# Mutating an antibody Fv against a bacterial YkoF domain protein

The target is a bacterial thiamin/hydroxymethyl pyrimidine-binding YkoF putative domain-containing protein.

Target sequence, possibly a single domain: MIQAEVSLYPLKELDIATDINDFLNQLKSTGLDVEFGRMSSIVSGELPQVFDGLKEAFQKIADKKQSVLIIKVSNACPLPKQKR

Starting Fv: VH: QVQLVQSGAEVKKPGASVKVSCKVSGYEDHIVMVHWVRQAPGKGLEWMGGFLLPIGDAIYAQKFQGRVTMTEDTSTDTAYMELSSLRSEDTAVYYCATIRYDIGIGDDYHSNLGMEVWGQGTTVTVSS VL: QSALTQPASVSGSPGQSITISCTGTSSDIGGYNYVSWYQQHPGKAPKLMIYDVSKRASGVSNRFSGSKSGNTASLTISGLQAEDEADYYCSSLTTDNQLVFGTGTKVTVL

Predicted complex (target, then binder):
Amino acid sequence: MIQAEVSLYPLKELDIATDINDFLNQLKSTGLDVEFGRMSSIVSGELPQVFDGLKEAFQKIADKKQSVLIIKVSNACPLPKQKR
Amino acid sequence: QVQLVQSGAEVKKPGASVKVSCKVSGYEDHIVMVHWVRQAPGKGLEWMGGFLLPIGDAIYAQKFQGRVTMTEDTSTDTAYMELSSLRSEDTAVYYCATIRYDIGIGDDYHSNLGMEVWGQGTTVTVSS
Amino acid sequence: QSALTQPASVSGSPGQSITISCTGTSSDIGGYNYVSWYQQHPGKAPKLMIYDVSKRASGVSNRFSGSKSGNTASLTISGLQAEDEADYYCSSLTTDNQLVFGTGTKVTVL
Repeated sequence: MIQAEVSLYPLKELDIATDINDFLNQLKSTGLDVEFGRMSSIVSGELPQVFDGLKEAFQKIADKKQSVLIIKVSNACPLPKQKR
Repeated sequence: QVQLVQSGAEVKKPGASVKVSCKVSGYEDHIVMVHWVRQAPGKGLEWMGGFLLPIGDAIYAQKFQGRVTMTEDTSTDTAYMELSSLRSEDTAVYYCATIRYDIGIGDDYHSNLGMEVWGQGTTVTVSS
Repeated sequence: QSALTQPASVSGSPGQSITISCTGTSSDIGGYNYVSWYQQHPGKAPKLMIYDVSKRASGVSNRFSGSKSGNTASLTISGLQAEDEADYYCSSLTTDNQLVFGTGTKVTVL
């Protein structure tokens, strides 16, 4: 289990909300645990699944426009337990 | 608690350039769009462009294209606006202002286009 | 270059409500919900009052409200007070990926 803090910044555009929401929705569709935040989102899961999900979601944005994706990854942070 | 502190007043001759600084402090590991807005004496607000600190992406107002350059020093969290080929009508107060990028929280995503924090302004006087 | 149109001045008596209009086109006000309003007292930097058409900025009195209809945005100040005497500017995103300000309105409290 790893945790990644992620932020997407579409470039050359003032109105970025649509692209950020599309990216985050794409991440959710991969089955990763995504916690939305005000400044960034937290993605949790197994290492291959997190990176594959980020790769797929970012590739879709990158095919359309220039962007910056910032990723901070840790295997040492406390992770939320999946409890109901 | 974001704060913007600008460089001091400048007096320039026509044809010269001016470079105004805007030091950003109090932001916590997130990216800040720094906008530049000017106001000539007795006139309204005029948007000059925006710069994504520390990423380095710039969006220039069409009116200033070719004369304005926005840059940064990431080691000091400082944005710069340089205006070249100055004319007397460039006499104005130059403000920096921030929009903090929020990624959003579900259905309650807030706009990032409201300029919430403003620098104190930098007076640039262009006189022949 | 296409400044949003505002009345040059609006006045009212203490306690009254006033409304400031901000008129653009389908390429700015009519096309986006990124309308902001700024208050500026003499010699001061602008202060954000309203963003996203109708959302109040932190610490802004509920006497300030924003709305839009078609290509016109409106700022309403209810319970007018002496401290509301200032210049007011609207702004909007445009389809050309620009921010544009309105021409400005001087509010006078009689």

All structures and outcomes here are computed, and none rests on a measurement.

## Round 1: VH I55M

I55M replaces VH Ile55 (each chain is numbered sequentially), a CDR-H2 residue resting on target Val68. The variant ranks level with the starting design, which remains the running best. Methionine also reaches target Tyr9 and Leu11, but packing lost elsewhere, on target Ile70 and Asp15, may cancel that gain.

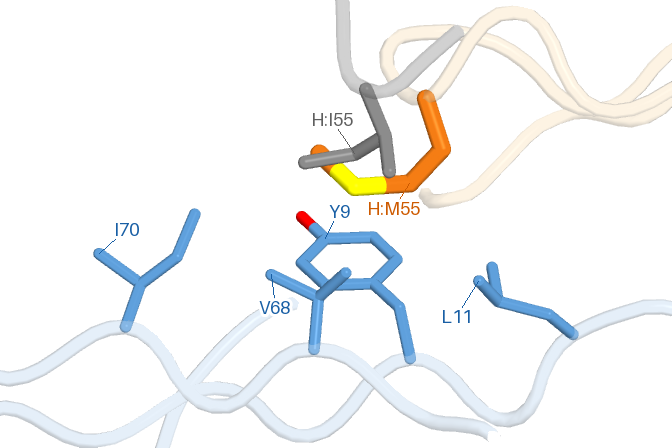
VH I55M, with the old side chain gray, the new one orange, and target Tyr9, Leu11, Val68 and Ile70 blue. These views use one predicted model apiece and draw its polar contacts as dashes; the description keeps to bonds found in a majority of the models.

## Round 2: VL L93I

In CDR-L3, L93I alters a leucine lying against target Leu14 and Asp15. Predicted binding is essentially unchanged, and the mutation is dropped. Isoleucine meets the same residues, suggesting that either branching pattern fits.

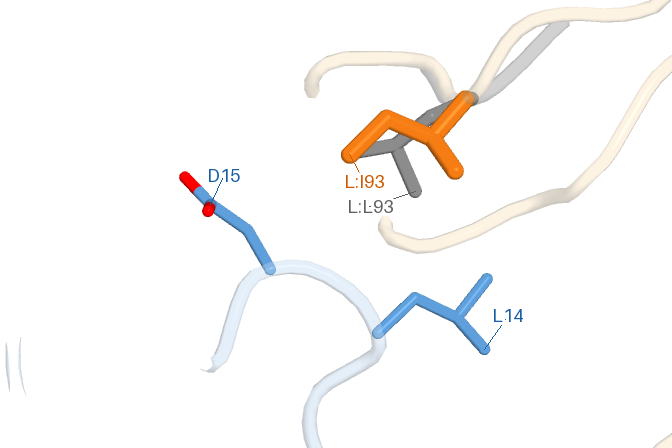
VL L93I beside target Leu14 and Asp15.

## Round 3: VH D102T

D102T removes the charge from a CDR-H3 aspartate that only grazes target Arg38. The variant comes out even with the running best and is set aside. Threonine is just as peripheral, so the nearby opposite charges probably contribute little in this design.

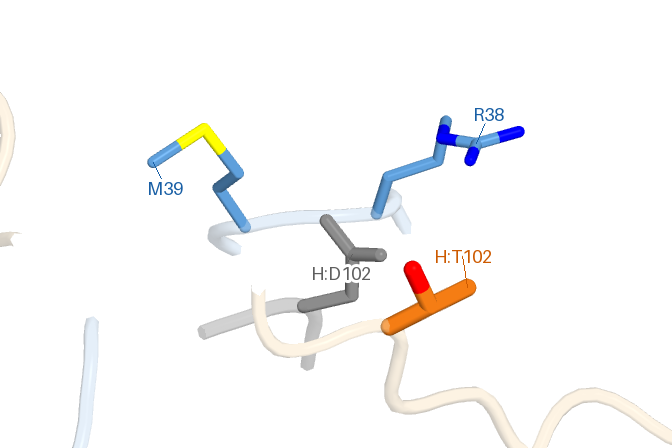
VH D102T near target Arg38 and Met39.

## Round 4: VH Y109L

Y109L replaces a CDR-H3 tyrosine in faint contact with target helix residues Ala17 and Ile20. The ranking hardly moves, and tyrosine stays. Leucine finds target Leu24 and Phe36 while VH Leu113 leaves target Leu14, apparently an even exchange of hydrophobic contacts.

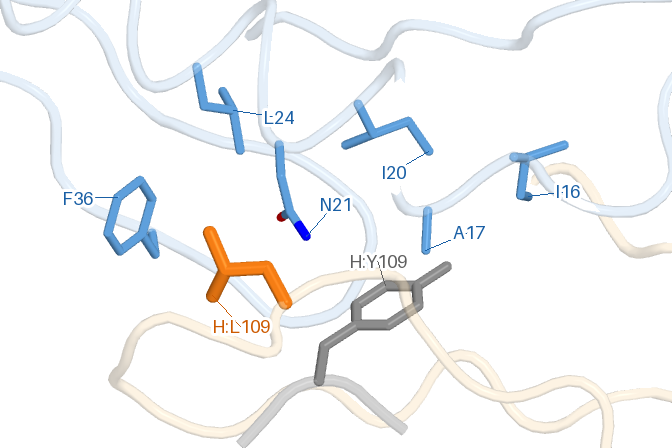
VH Y109L among target Ala17, Ile20, Leu24 and Phe36.

## Round 5: VH I31V

I31V trims a carbon from a CDR-H1 isoleucine that touches target Tyr9 and Ile70, both in strands. The mutation is predicted to improve binding and enters the running best. Valine keeps Tyr9 and gives up Ile70. The contacts alone do not explain the gain, though a smaller side chain may sit more easily against the strands.

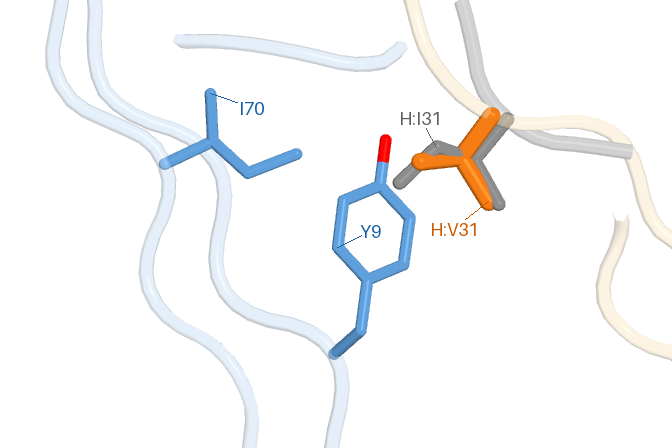
VH I31V with target Tyr9 and Ile70.

## Round 6: VH V31I and G106Y

V31I restores isoleucine where valine meets target Tyr9, and G106Y replaces a CDR-H3 glycine that skims target Phe36. The pair ties with the running best and is not kept.

In a shifted pose, VH Ile31 stays on target Tyr9 and VH Tyr106 lies against target Phe36. Since isoleucine alone ranks below valine, the new aromatic contact may be offsetting its cost.

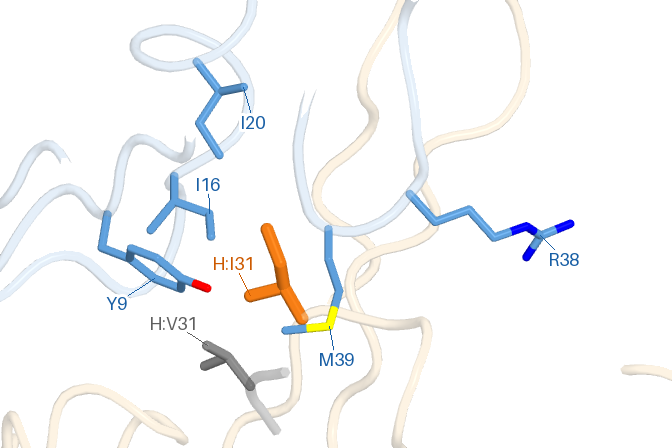
VH V31I near target Tyr9, Ile16 and Met39, with the old binder laid onto the new pose.

## Round 7: VH M33R and G106Y

M33R changes a CDR-H1 methionine with no lasting target contact, while G106Y again replaces the glycine at the edge of target Phe36. The pair comes out ahead in the prediction, and both mutations join the running best.

VH Arg33 hydrogen-bonds to the backbone of target Glu13 and leans on target Leu14, a plausible use of its polar tip and long aliphatic stem. VH Tyr106 forms a backbone-to-backbone hydrogen bond with target Phe36. Neither mutation is tested alone, so the credit belongs to the pair.

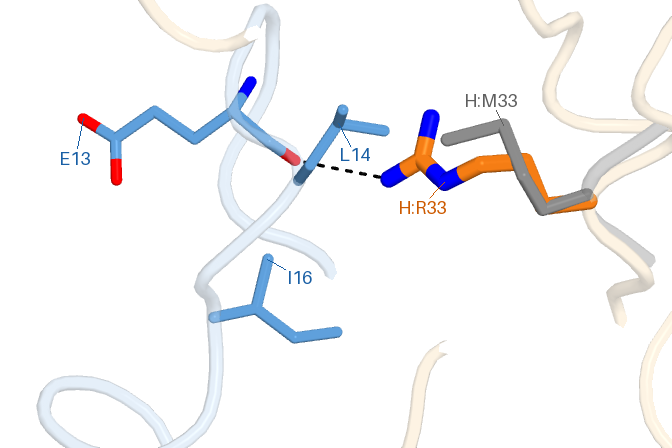
VH M33R beside target Glu13, Leu14 and Ile16.

## Round 8: VH V31Y

V31Y puts an aromatic ring in place of the valine touching target Tyr9. The variant ranks lower, so valine remains. Tyrosine covers target Tyr9, Val68 and Ile70, and its backbone hydrogen-bonds to Tyr9. However, VH Arg33 loses its hold on target Glu13 and Leu14, and VH Ile55 leaves Tyr9. The ring probably gains its surface at its neighbors' expense.

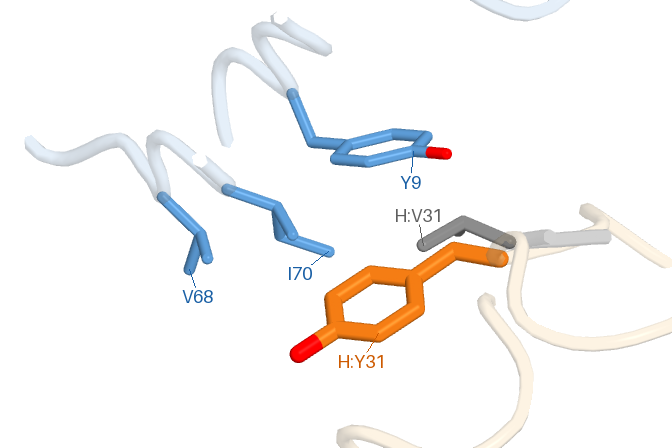
VH V31Y with target Tyr9, Val68 and Ile70.

## Round 9: VH I99V and Y101R

In CDR-H3, I99V shortens an isoleucine that brushes target Arg38, and Y101R replaces a tyrosine packed against target Arg38 and Met39. The pair ranks far lower and is discarded. No reliable pose emerges, so new contacts cannot be assigned. A positive charge facing Arg38 is a plausible cause, but the mutations' effects cannot be separated.

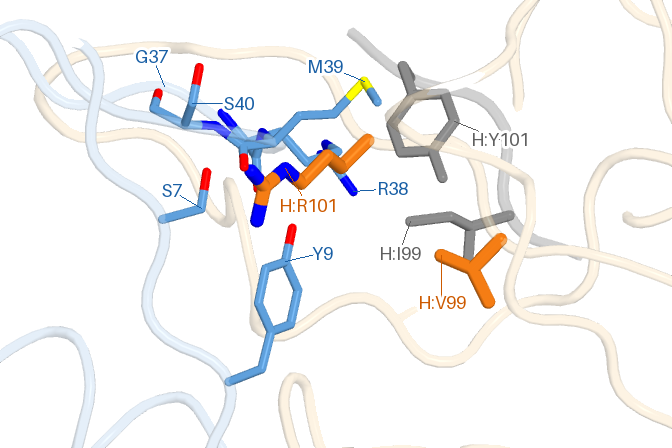
VH Y101R and I99V near target Gly37, Arg38, Met39 and Ser40, with the variant laid onto the earlier pose.

## Round 10: VH V31I

V31I, this time alone, lengthens the valine on target Tyr9. It comes out behind in the prediction, and the running best stands. Isoleucine adds target Ile70, while the backbone of VH Ala58 loses a hydrogen bond to target Lys12. As with tyrosine, extra bulk here seems to unsettle contacts elsewhere.

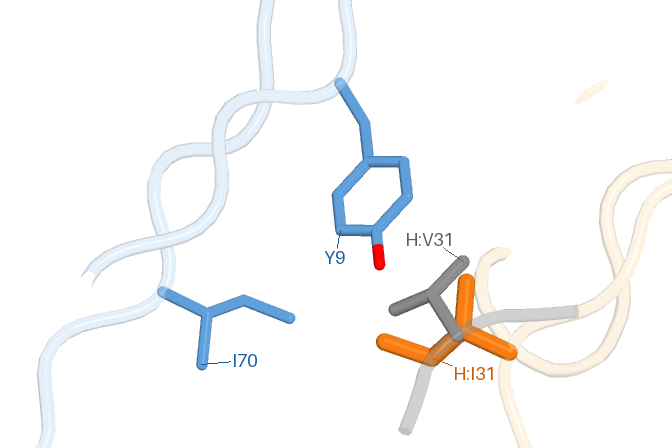
VH V31I beside target Tyr9 and Ile70.

## Round 11: VH L52V

L52V shortens a CDR-H2 leucine that also rests on target Tyr9. The mutation is predicted to impair binding and is not retained. Valine still reaches Tyr9, but the pose shifts: VH Arg33 gains a hydrogen bond to the backbone of target Leu14, and VH Tyr109 leaves target Ile20. Leucine's length may help position the Fv as a whole.

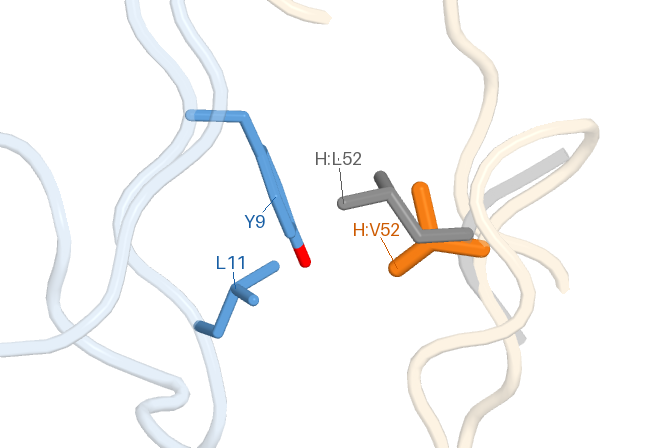
VH L52V with target Tyr9 and Leu11.

## Round 12: VH N112D

N112D introduces a negative charge where a CDR-H3 asparagine just reaches target Arg38. The variant ranks higher and becomes the running best.

Aspartate makes only glancing contact with target Tyr9, Leu14, Ile16 and Arg38. The clearer changes lie in CDR-H1: VH Tyr27 settles on target Met39, VH His30 hydrogen-bonds to target Glu5, and the VH Val31 backbone hydrogen-bonds to target Tyr9. The benefit is probably indirect, perhaps aided by attraction to Arg38.

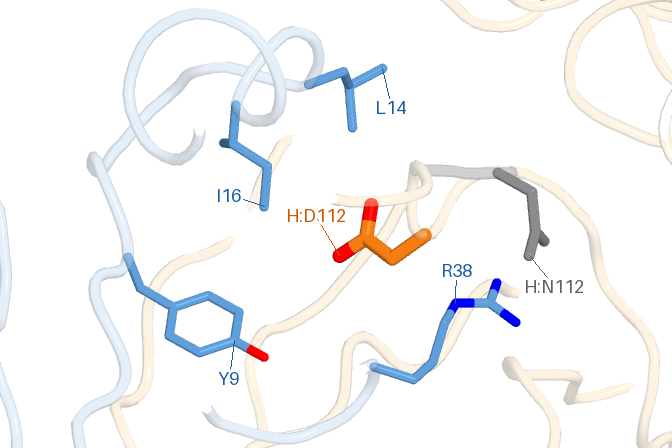
VH N112D among target Tyr9, Leu14, Ile16 and Arg38.

## Round 13: VH Y109P

Y109P replaces a tyrosine that now lies on target Ala17 and Ile20, its backbone hydrogen-bonded to target Asn21. The variant ranks lower and is dropped. Proline touches Ala17 and Asn21 without that bond, and VH Ser111 loses its backbone hydrogen bond to target Arg38. Proline's rigidity and missing amide hydrogen may outweigh the new contacts VH His110 makes with the target helix.

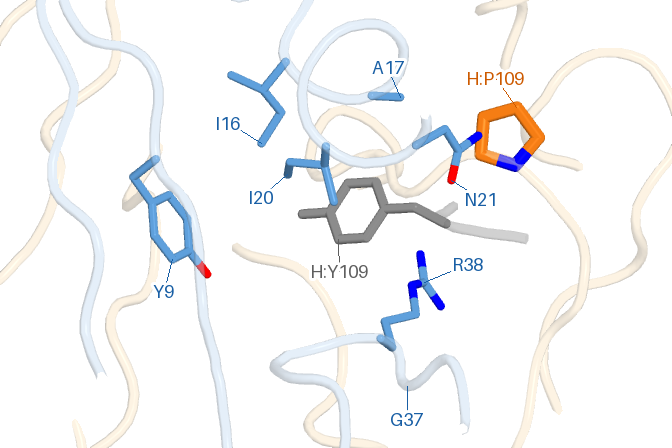
VH Y109P near target Ala17, Ile20, Asn21 and Arg38.

## Round 14: VH A58T and L113F

A58T enlarges a CDR-H2 alanine at the fringe of target Lys12, and L113F enlarges a CDR-H3 leucine on target Leu14. Together they come out far behind in the prediction, and neither is kept.

Both residues retain their partners, but VH Tyr27 parts from target Met39 and VH Asp102 from target Arg38. Bulk at either position could be responsible, though the contacts hardly explain so large a drop.

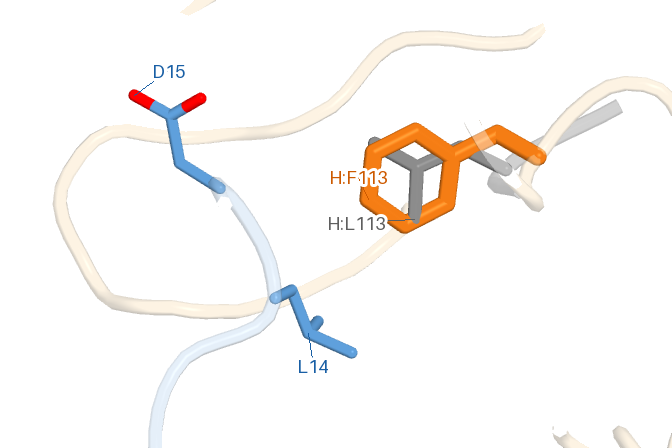
VH L113F beside target Leu14 and Asp15.

## Round 15: VL Y51S

Y51S removes the ring of a framework tyrosine that scarcely meets target Arg38. It is predicted to impair binding severely, and tyrosine stays. Serine makes no stable target contact, the pose shifts, and the CDR-H1 contacts gained in round 12 disappear. The ring may brace the binding loops despite its slight direct contact.

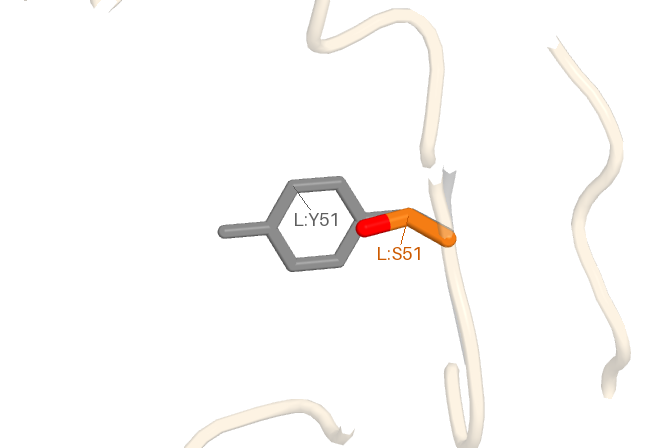
VL Y51S, with the old binder laid onto the new pose and no target residue close enough to draw.

## The final design: VH I31V, M33R, G106Y and N112D

The overall best is the design from round 12, which ranks far higher than the start and has a confidently predicted interface.

Final Fv: VH: QVQLVQSGAEVKKPGASVKVSCKVSGYEDHVVRVHWVRQAPGKGLEWMGGFLLPIGDAIYAQKFQGRVTMTEDTSTDTAYMELSSLRSEDTAVYYCATIRYDIGIYDDYHSDLGMEVWGQGTTVTVSS VL: QSALTQPASVSGSPGQSITISCTGTSSDIGGYNYVSWYQQHPGKAPKLMIYDVSKRASGVSNRFSGSKSGNTASLTISGLQAEDEADYYCSSLTTDNQLVFGTGTKVTVL

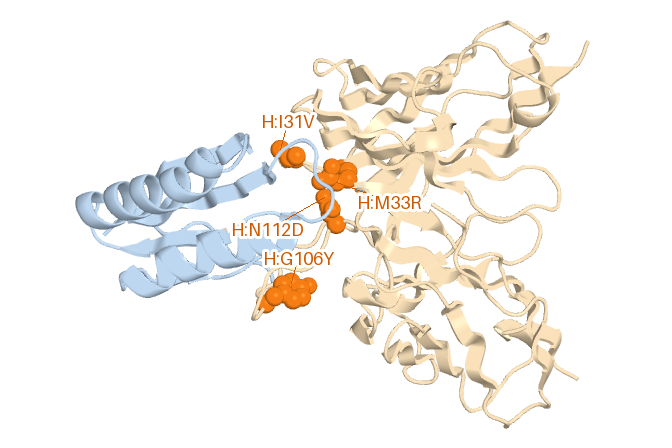
The final complex, target pale blue and binder pale orange, with the side chains from VH I31V, M33R, G106Y and N112D as orange spheres.

## What the predictions favor

At the target loop from Leu11 to Asp15, the predictions favor hydrophobic packing framed by polar contacts. VH Trp47, Ile59 and Leu113 and VL Leu93 surround target Leu14, and isoleucine serves about as well at VL 93. VH Arg33 and VL Asn97 hydrogen-bond to the loop's backbone, VH Asp57 forms a salt bridge with target Lys12, and VL Tyr34 hydrogen-bonds to target Asp15.

Around target Tyr9, they favor aliphatic side chains of particular sizes: valine at VH 31, leucine at VH 52, and isoleucine or methionine at VH 55. VH Asp29 and His30 supply polar partners for target Lys72 and Glu5.

Along target Phe36 to Met39, they favor aromatic packing from VH Tyr27 and Tyr101, backbone hydrogen bonds from VH Tyr106 and Ser111, and aspartate at VH 112. VH Tyr109 covers the target helix.

The changes to avoid are larger residues at VH 31, valine at VH 52, proline at VH 109, serine at VL 51, and the VH pairs I99V with Y101R and A58T with L113F. In these predictions, a side chain that supports its neighbors' contacts often fares better than one that simply touches more of the target.